Nanobody variants against a Bacteroidota cyclic nucleotide-binding domain-containing protein

A polar protein surface is already well served by water, so a binder must replace the hydrogen bonds it displaces. This site on a cyclic nucleotide-binding domain-containing protein from Bacteroidota poses that problem, mixing charged side chains, glutamines and exposed loop backbone with a few aliphatic residues.

Target sequence: METLKQEIKDLSQGNKDQVAEIIHSLKSVRLAKGDFLLKAGQICRQYFFIDSGSIRLYYLKGSNDYTVWIGTAGQIFTDLESYLGQTESRLNFEAIENATVYTISKTNSDKLALKNNAYNTLLRRTVEIAFVNLSRNVISFQSEEASERYKRIEKEKNWIAQYPLKYISSFIGVTQSSLSRLRAKKD

Starting nanobody (VHH) sequence: QVQLQESGGGLVQPGSSLRLSCAASGFDFGAFAMHWVRQAPGKGPEWVSIIQGLTGITNYATSVKGRFSISRDNPSKTLYLQMNSLRPEDSAVYYCARDSDSDDDSSDHLKHIDYRGQGTQVTVSS

Computed backbone of the complex, before any changes:
């Protein structure tokens, strides 16, 4: 829990007691590879805090899946559209290796937000970071080639060494064969 | 003790509007999402709408979307349902309901309700 605890402290800007209260409000869930935190069609009622392992966020369309994100230790996430609107999720959240995730229900999160200002700051910063990432992705898909998105993954993430090519290709919006050609050209 | 008391029901003609109110007490109203649920005679309960406590984000059943509007006033601990373009099939007892603090991710909103009030009757007939 050290990476997650440090991330909570950094994002919340809370004192020791405020951070401890946030952590005490969470409950752990252990996942085997292939277990789901959320399946498309469910209504998401939790925030998720990754302690260890990797969670793939994706949706299905026709015969394809499309990776929206791969979450790792220290990251905090939910399906905001489903969570806030209480609508059916279009996303699957699947463990792609053994994982430990901490959760808080929407009701308990809202109660905590009313009494712990550091928790409010944590949630606000989490959403701000997610929005910046979303905005960058939209601009990239409108104005850049997939090779630029691949280069950014190489520089900023360790995904290429850790995850199957199919997840990376679906994340940057190319076929696996196109991704193989992109990788070959860098030589 | 959780208390929910609905009011504002009545007999109206098709196409009319009606506004329901629900006075809440005995819990931290602003922390809870709130629902409207309705039940016609001889039928099971039907979920109508939800509104979030902190964000005010709303959602509606397909049968009422575009005609009904849920709102809340947290300082006065009051929930509202504005019903426009009423139809005979909207006739039911309408219940104010509190969202449960369950972790259950079921798509059935009715499973997420822990308290409801006595209800107020809405009758739409010519």

All structures and binding changes described here are computed predictions, not observations. Numbering is sequential along each chain and follows no antibody scheme. Each mutant is made from and compared with the parent sequence, the best design up to that point.

Mutant 1. F32->N/D99->R replaces a CDR1 phenylalanine lying against target T107 and K111 and a CDR3 aspartate that grazes T107. The pair is predicted to reduce affinity. No reliable bound structure emerges, but losing the ring or bringing arginine near a basic surface could each be costly.

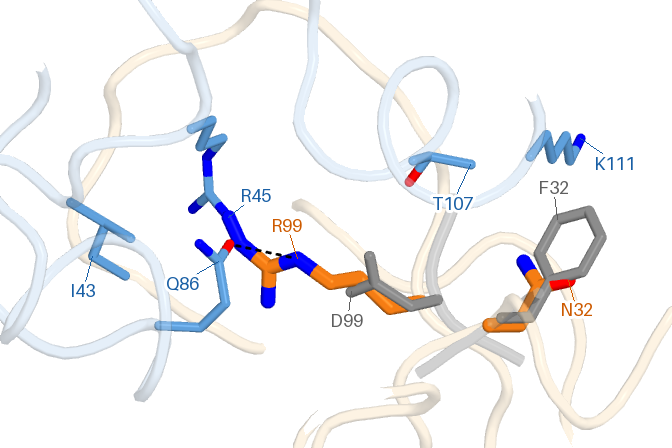
F32->N/D99->R near target R45, Q86, T107 and K111, with old side chains gray, new ones orange and target residues blue. Here and below, any dashes link polar atoms that lie close in one sampled model; the text follows the consensus of the predictions, so the two can differ.

Mutant 2. S100->E/S107->Q changes two CDR3 serines: S100 hydrogen-bonds through its backbone to target T107, and S107 rests against target I43 and E88. The computed effect is unfavorable for binding. The modelled complex is too uncertain to show why.

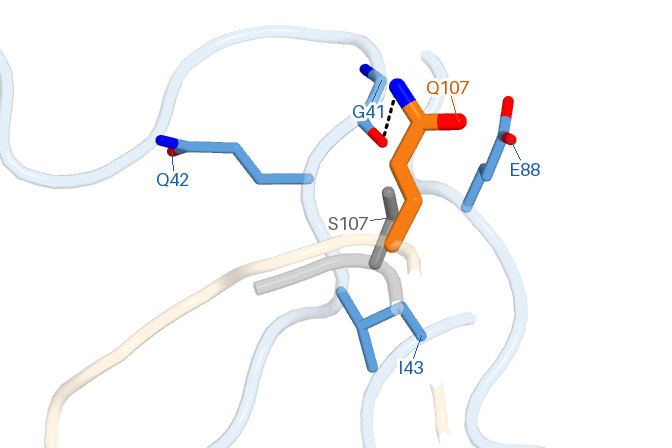
S107->Q beside target G41, Q42, I43 and E88.

Mutant 3. I57->W/D101->Y alters a CDR2 contact with target L84 and a CDR3 aspartate that touches target T107 and forms a salt bridge with K111. With these mutations, the nanobody is expected to bind more loosely. Its placement is uncertain, though added bulk or the lost charge may contribute.

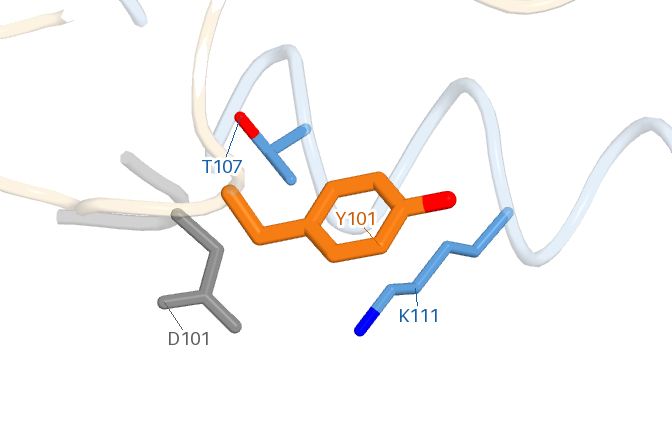
D101->Y beside target T107 and K111.

Mutant 4. D99->E/D105->N changes two CDR3 aspartates. D99 grazes target T107, while D105 lies along target Q42 and I43 and hydrogen-bonds to Q46 and the backbones of I43 and R45. Compared with the parent sequence, the mutant shows a large predicted gain in affinity and becomes the new parent. E99 makes only marginal contacts, whereas N105 keeps the hydrogen bonds, adds one to the target L37 backbone and touches L38. An amide can donate to a backbone carbonyl as a carboxylate cannot, a plausible explanation that this pair alone does not isolate.

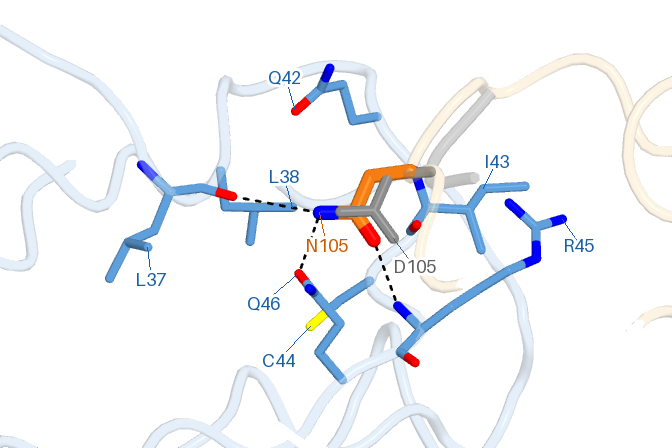
D105->N among target L37, L38, I43, R45 and Q46.

Mutant 5. N105->D/H112->L replaces that amide and a CDR3 histidine that lies against and hydrogen-bonds to target R45. Versus the parent sequence, this is predicted to be much the weaker binder. The model settles on no dependable arrangement, but both mutations remove side-chain hydrogen-bond donors, which may matter.

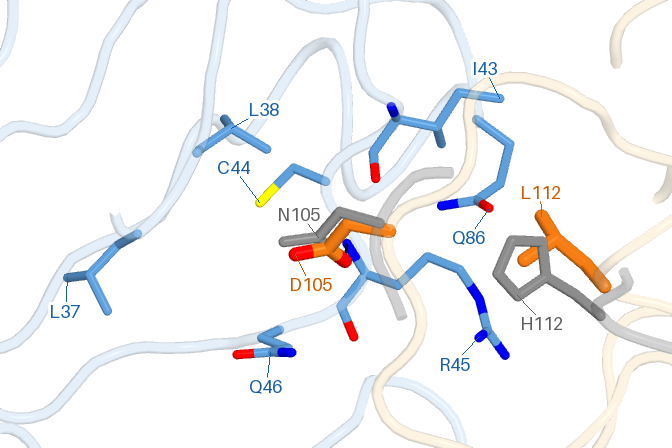
N105->D/H112->L with target L37, I43, R45, Q46 and Q86.

Mutant 6. G30->E/F32->Y changes CDR1, where G30 scarcely reaches target L114 and F32 lies against target T107 and K111. The pair is modelled as affinity-enhancing and is carried forward. E30 now rests against L114, and Y32 keeps the ring contacts while hydrogen-bonding to K111. Either addition could account for the gain.

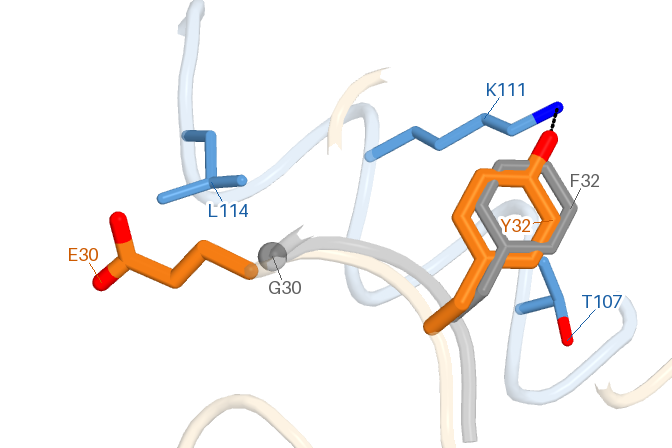
G30->E/F32->Y beside target T107, K111 and L114.

Mutant 7. L54->W/S107->M enlarges a CDR2 leucine touching target D110 and L114 and the serine touching target I43 and E88. The predicted effect on binding is unfavorable. W54 meets target A113 instead, M107 adds target G41, and binder Q52 no longer packs against target K106. The indole may fit the leucine's space poorly, although methionine could share the blame.

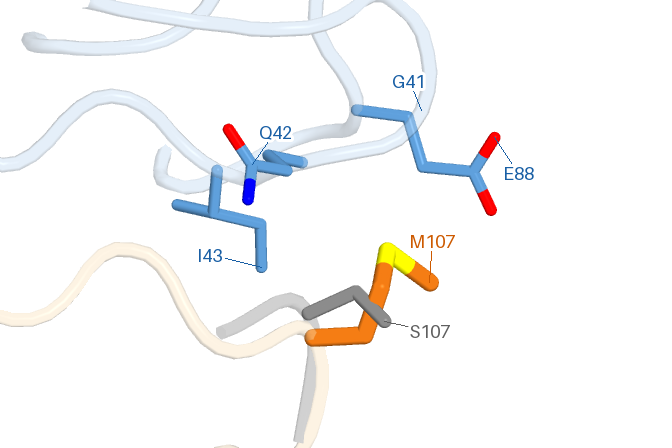
S107->M beside target G41, Q42, I43 and E88.

Mutant 8. H112->Y exchanges the histidine at target R45 for a larger ring. Once it is made, the nanobody is predicted to bind less tightly. Y112 still touches R45 but forms no hydrogen bond, and binder D104 loses its backbone bond to the same arginine. Ring contact alone appears insufficient.

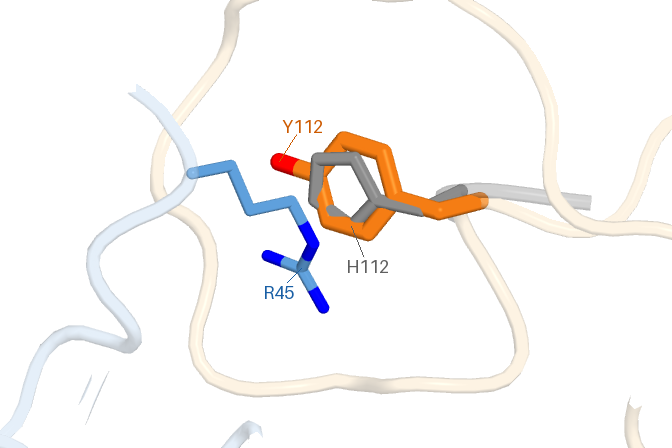
H112->Y beside target R45.

Mutant 9. L54->H/N105->D changes the leucine at target D110 and L114 and the asparagine bonded to target L37, I43, R45 and Q46. Relative to the parent sequence, computed affinity falls sharply. H54 holds no stable contact, D105 loses the L37 bond, and binder Q52 loses its packing against target K106. Both the missing donor and the lost hydrophobic contact may contribute.

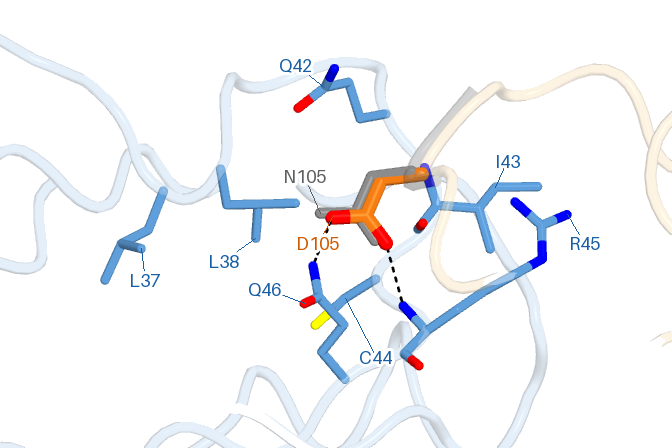
N105->D among target L37, L38, I43, R45 and Q46.

Mutant 10. D103->T replaces a CDR3 aspartate that here touches target Q46 and S105. The mutant is predicted to bind about as well as the parent sequence, which is retained. Threonine keeps both contacts and bonds to Q46 through its backbone, perhaps offsetting the hydrogen bonds lost from binder D104 and H109.

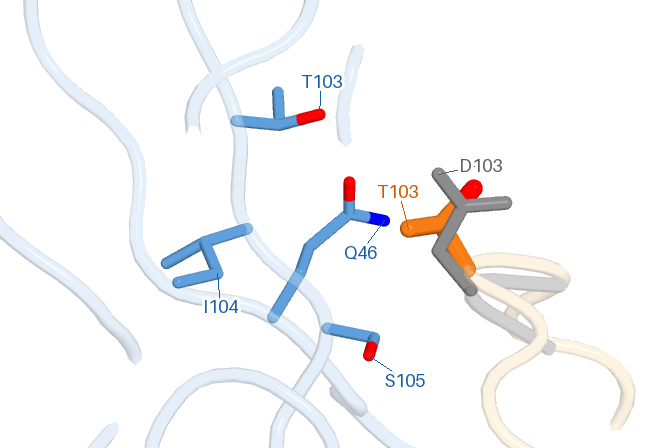
Binder D103->T beside target Q46, T103, I104 and S105.

Mutant 11. D104->S/H109->Y alters two CDR3 residues: D104 bonds through its backbone to target R45, and H109 touches target I43 and Q86 and bonds to the Q86 backbone. The change is modelled as roughly affinity-neutral and is not kept. These contacts all persist, suggesting that they do not require the original side chains, although binder Q52 loses its bond to target L84 and its packing against K106.

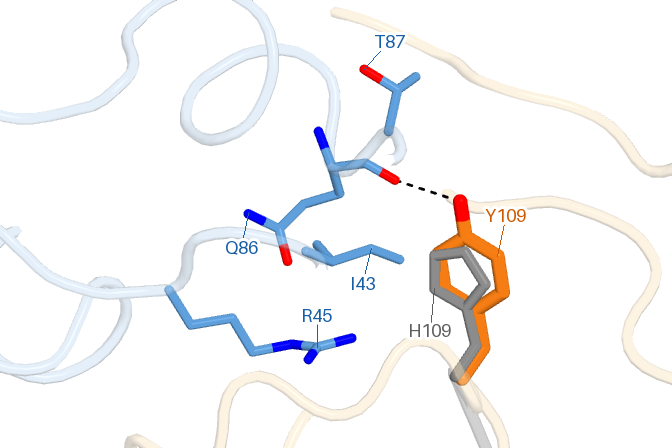
H109->Y beside target I43, R45, Q86 and T87.

Mutant 12. E30->Q removes the charge from the residue resting on target L114. The predicted effect is about neutral for binding, and the parent sequence stands. Q30 makes the same contact, so charge seems unimportant here.

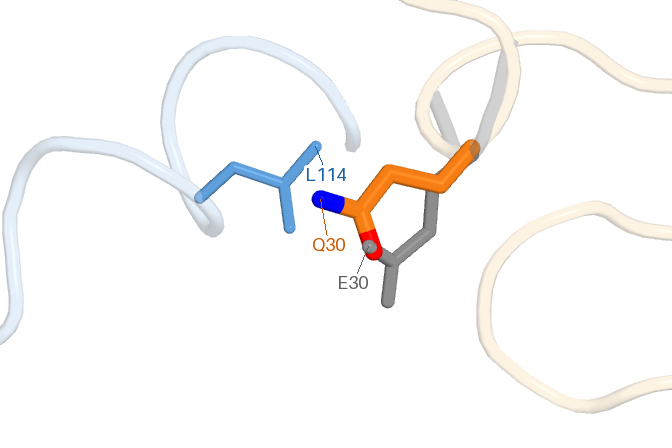
E30->Q beside target L114.

Mutant 13. D104->E/N105->Y enlarges the aspartate whose backbone bonds to target R45 and the asparagine bonded to target L37, I43, R45 and Q46. With both in place, the nanobody is expected to bind far more loosely. E104 has no lasting contact, and Y105 keeps the L37 and Q46 bonds but loses those to I43 and R45. The ring probably disturbs the close fit between the loops.

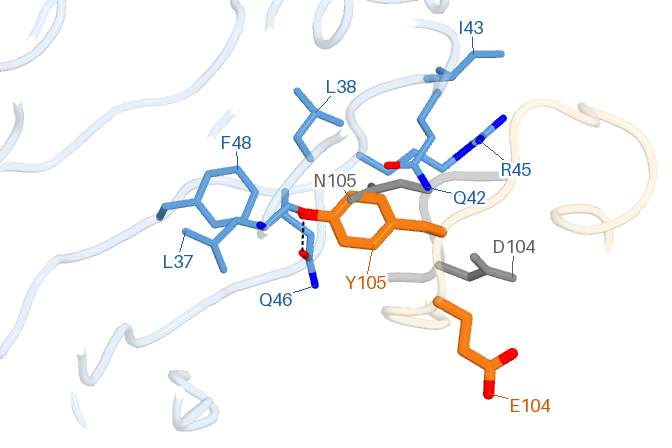
D104->E/N105->Y with target L37, L38, I43, R45 and Q46.

Mutant 14. E99->D shortens a glutamate that now forms a salt bridge with target R45, restoring the starting residue. Compared with the parent sequence, the mutant gains predicted affinity and replaces it. D99 bridges both target R45 and K106, and the backbones of binder S100 and S102 bond to R45 in place of D104. Binder H112 also reaches target I43, while binder D103 loses some packing. The shorter acid apparently sits better between the two basic groups, which points to N105 as the source of the gain in mutant 4.

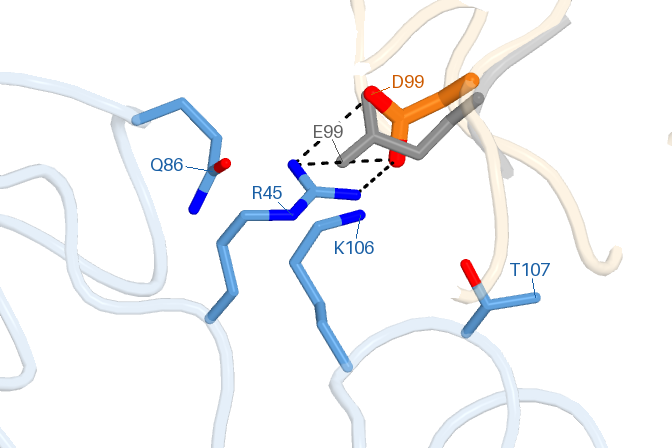
E99->D among target R45, Q86, K106 and T107.

Mutant 15. Q52->W/N105->F replaces the CDR2 glutamine bonded to target K106 and the L84 backbone, together with the asparagine bonded into the target loop. This is predicted to be a far weaker binder than the parent sequence. W52 keeps the L84 bond but loses the one to K106. F105 touches a broad stretch of the target yet retains only its backbone bond to I43, suggesting that wider contact cannot replace polar pairing.

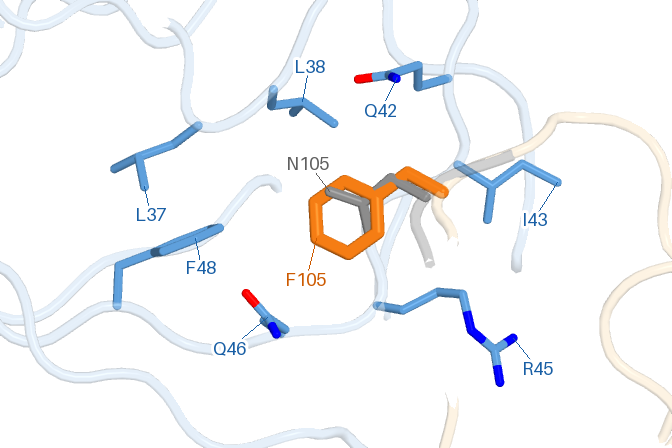
N105->F among target L38, Q42, I43, R45, Q46 and F48.

Mutant 16. Y32->E/N105->L changes the tyrosine at target T107 and K111 and the same loop-bound asparagine. The pair is computed to reduce affinity greatly. E32 forms a salt bridge with K111 but gives up the ring contacts, and L105 keeps only target Q42 and the I43 backbone bond. Binder S100 and D103 also lose polar contacts. Leucine's lack of an amide is a likely contributor.

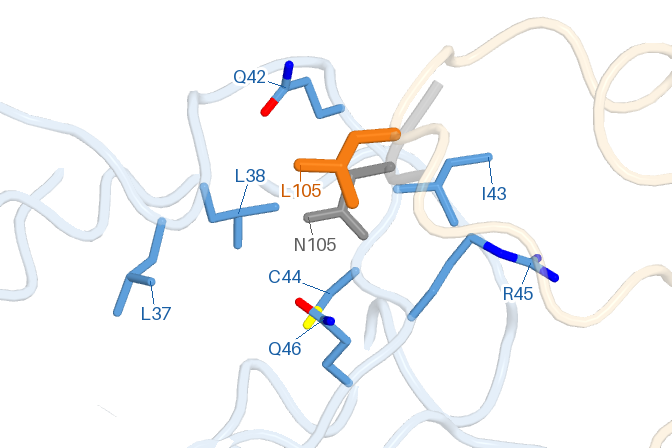
N105->L among target L37, Q42, I43, R45 and Q46.

Mutant 17. H112->G removes the side chain that touches target I43 and R45 and hydrogen-bonds to R45. Without it, the nanobody is predicted to bind much more loosely. G112 only brushes R45, binder N105 loses its hold on I43, and binder S107 leaves target E88, although binder D101 and D103 gain contacts. The histidine seems to support the neighboring part of CDR3 as well as engaging the arginine.

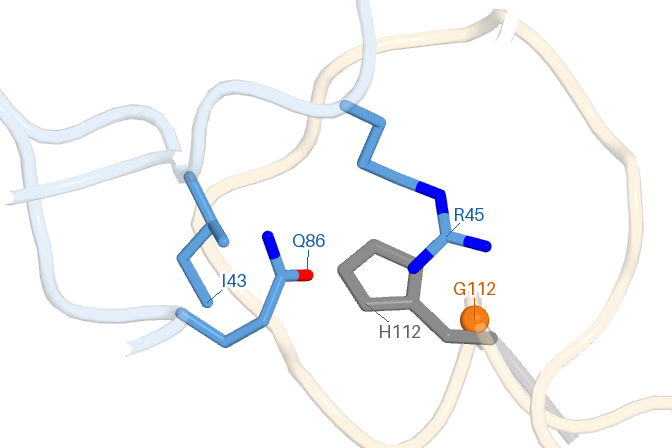
H112->G beside target I43, R45 and Q86.

Mutant 18. T55->S trims a CDR2 threonine in glancing contact with target L84. The nanobody is expected to bind much as before, and the parent sequence is kept. S55 is equally peripheral, so the methyl group probably contributes little.

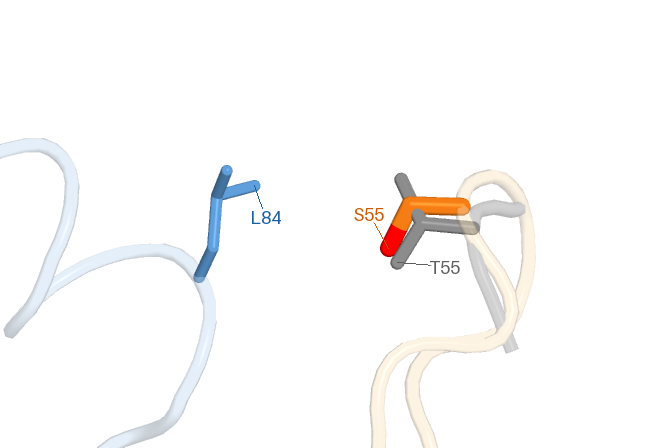
T55->S beside target L84.

The best design overall is mutant 14, which differs from the start by G30->E/F32->Y/D105->N. It ranks far above the start in predicted binding, and its interface is modelled with confidence.

Final sequence: QVQLQESGGGLVQPGSSLRLSCAASGFDFEAYAMHWVRQAPGKGPEWVSIIQGLTGITNYATSVKGRFSISRDNPSKTLYLQMNSLRPEDSAVYYCARDSDSDDNSSDHLKHIDYRGQGTQVTVSS

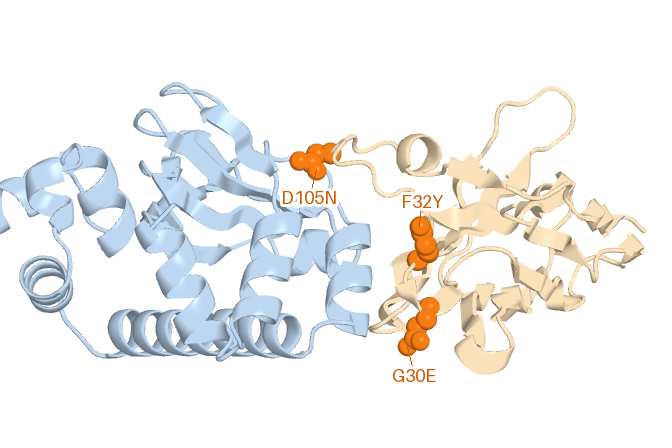
The final complex, with the target pale blue, the binder pale orange and side chains that differ from the start as orange spheres.

The predictions favor a binder whose CDR3 pairs closely with the polar groups around target R45. They prefer asparagine at binder position 105 to donate hydrogen bonds to the target backbone, aspartate at 99 to bridge target R45 and K106, and histidine at 112 to both touch and bond to R45. In CDR1 they favor Y32 against target T107 and K111 together with glutamate or glutamine at 30, though the two positions' shares are unresolved. Binder Q52, L54, I57 and S107 appear worth keeping, on the evidence of paired mutations only, while positions 55, 103, 104 and 109 tolerate the replacements tried. The predictions disfavor tyrosine or glycine at 112, and every mutant that replaces N105 with an acidic, aliphatic or aromatic residue ranks far below its parent.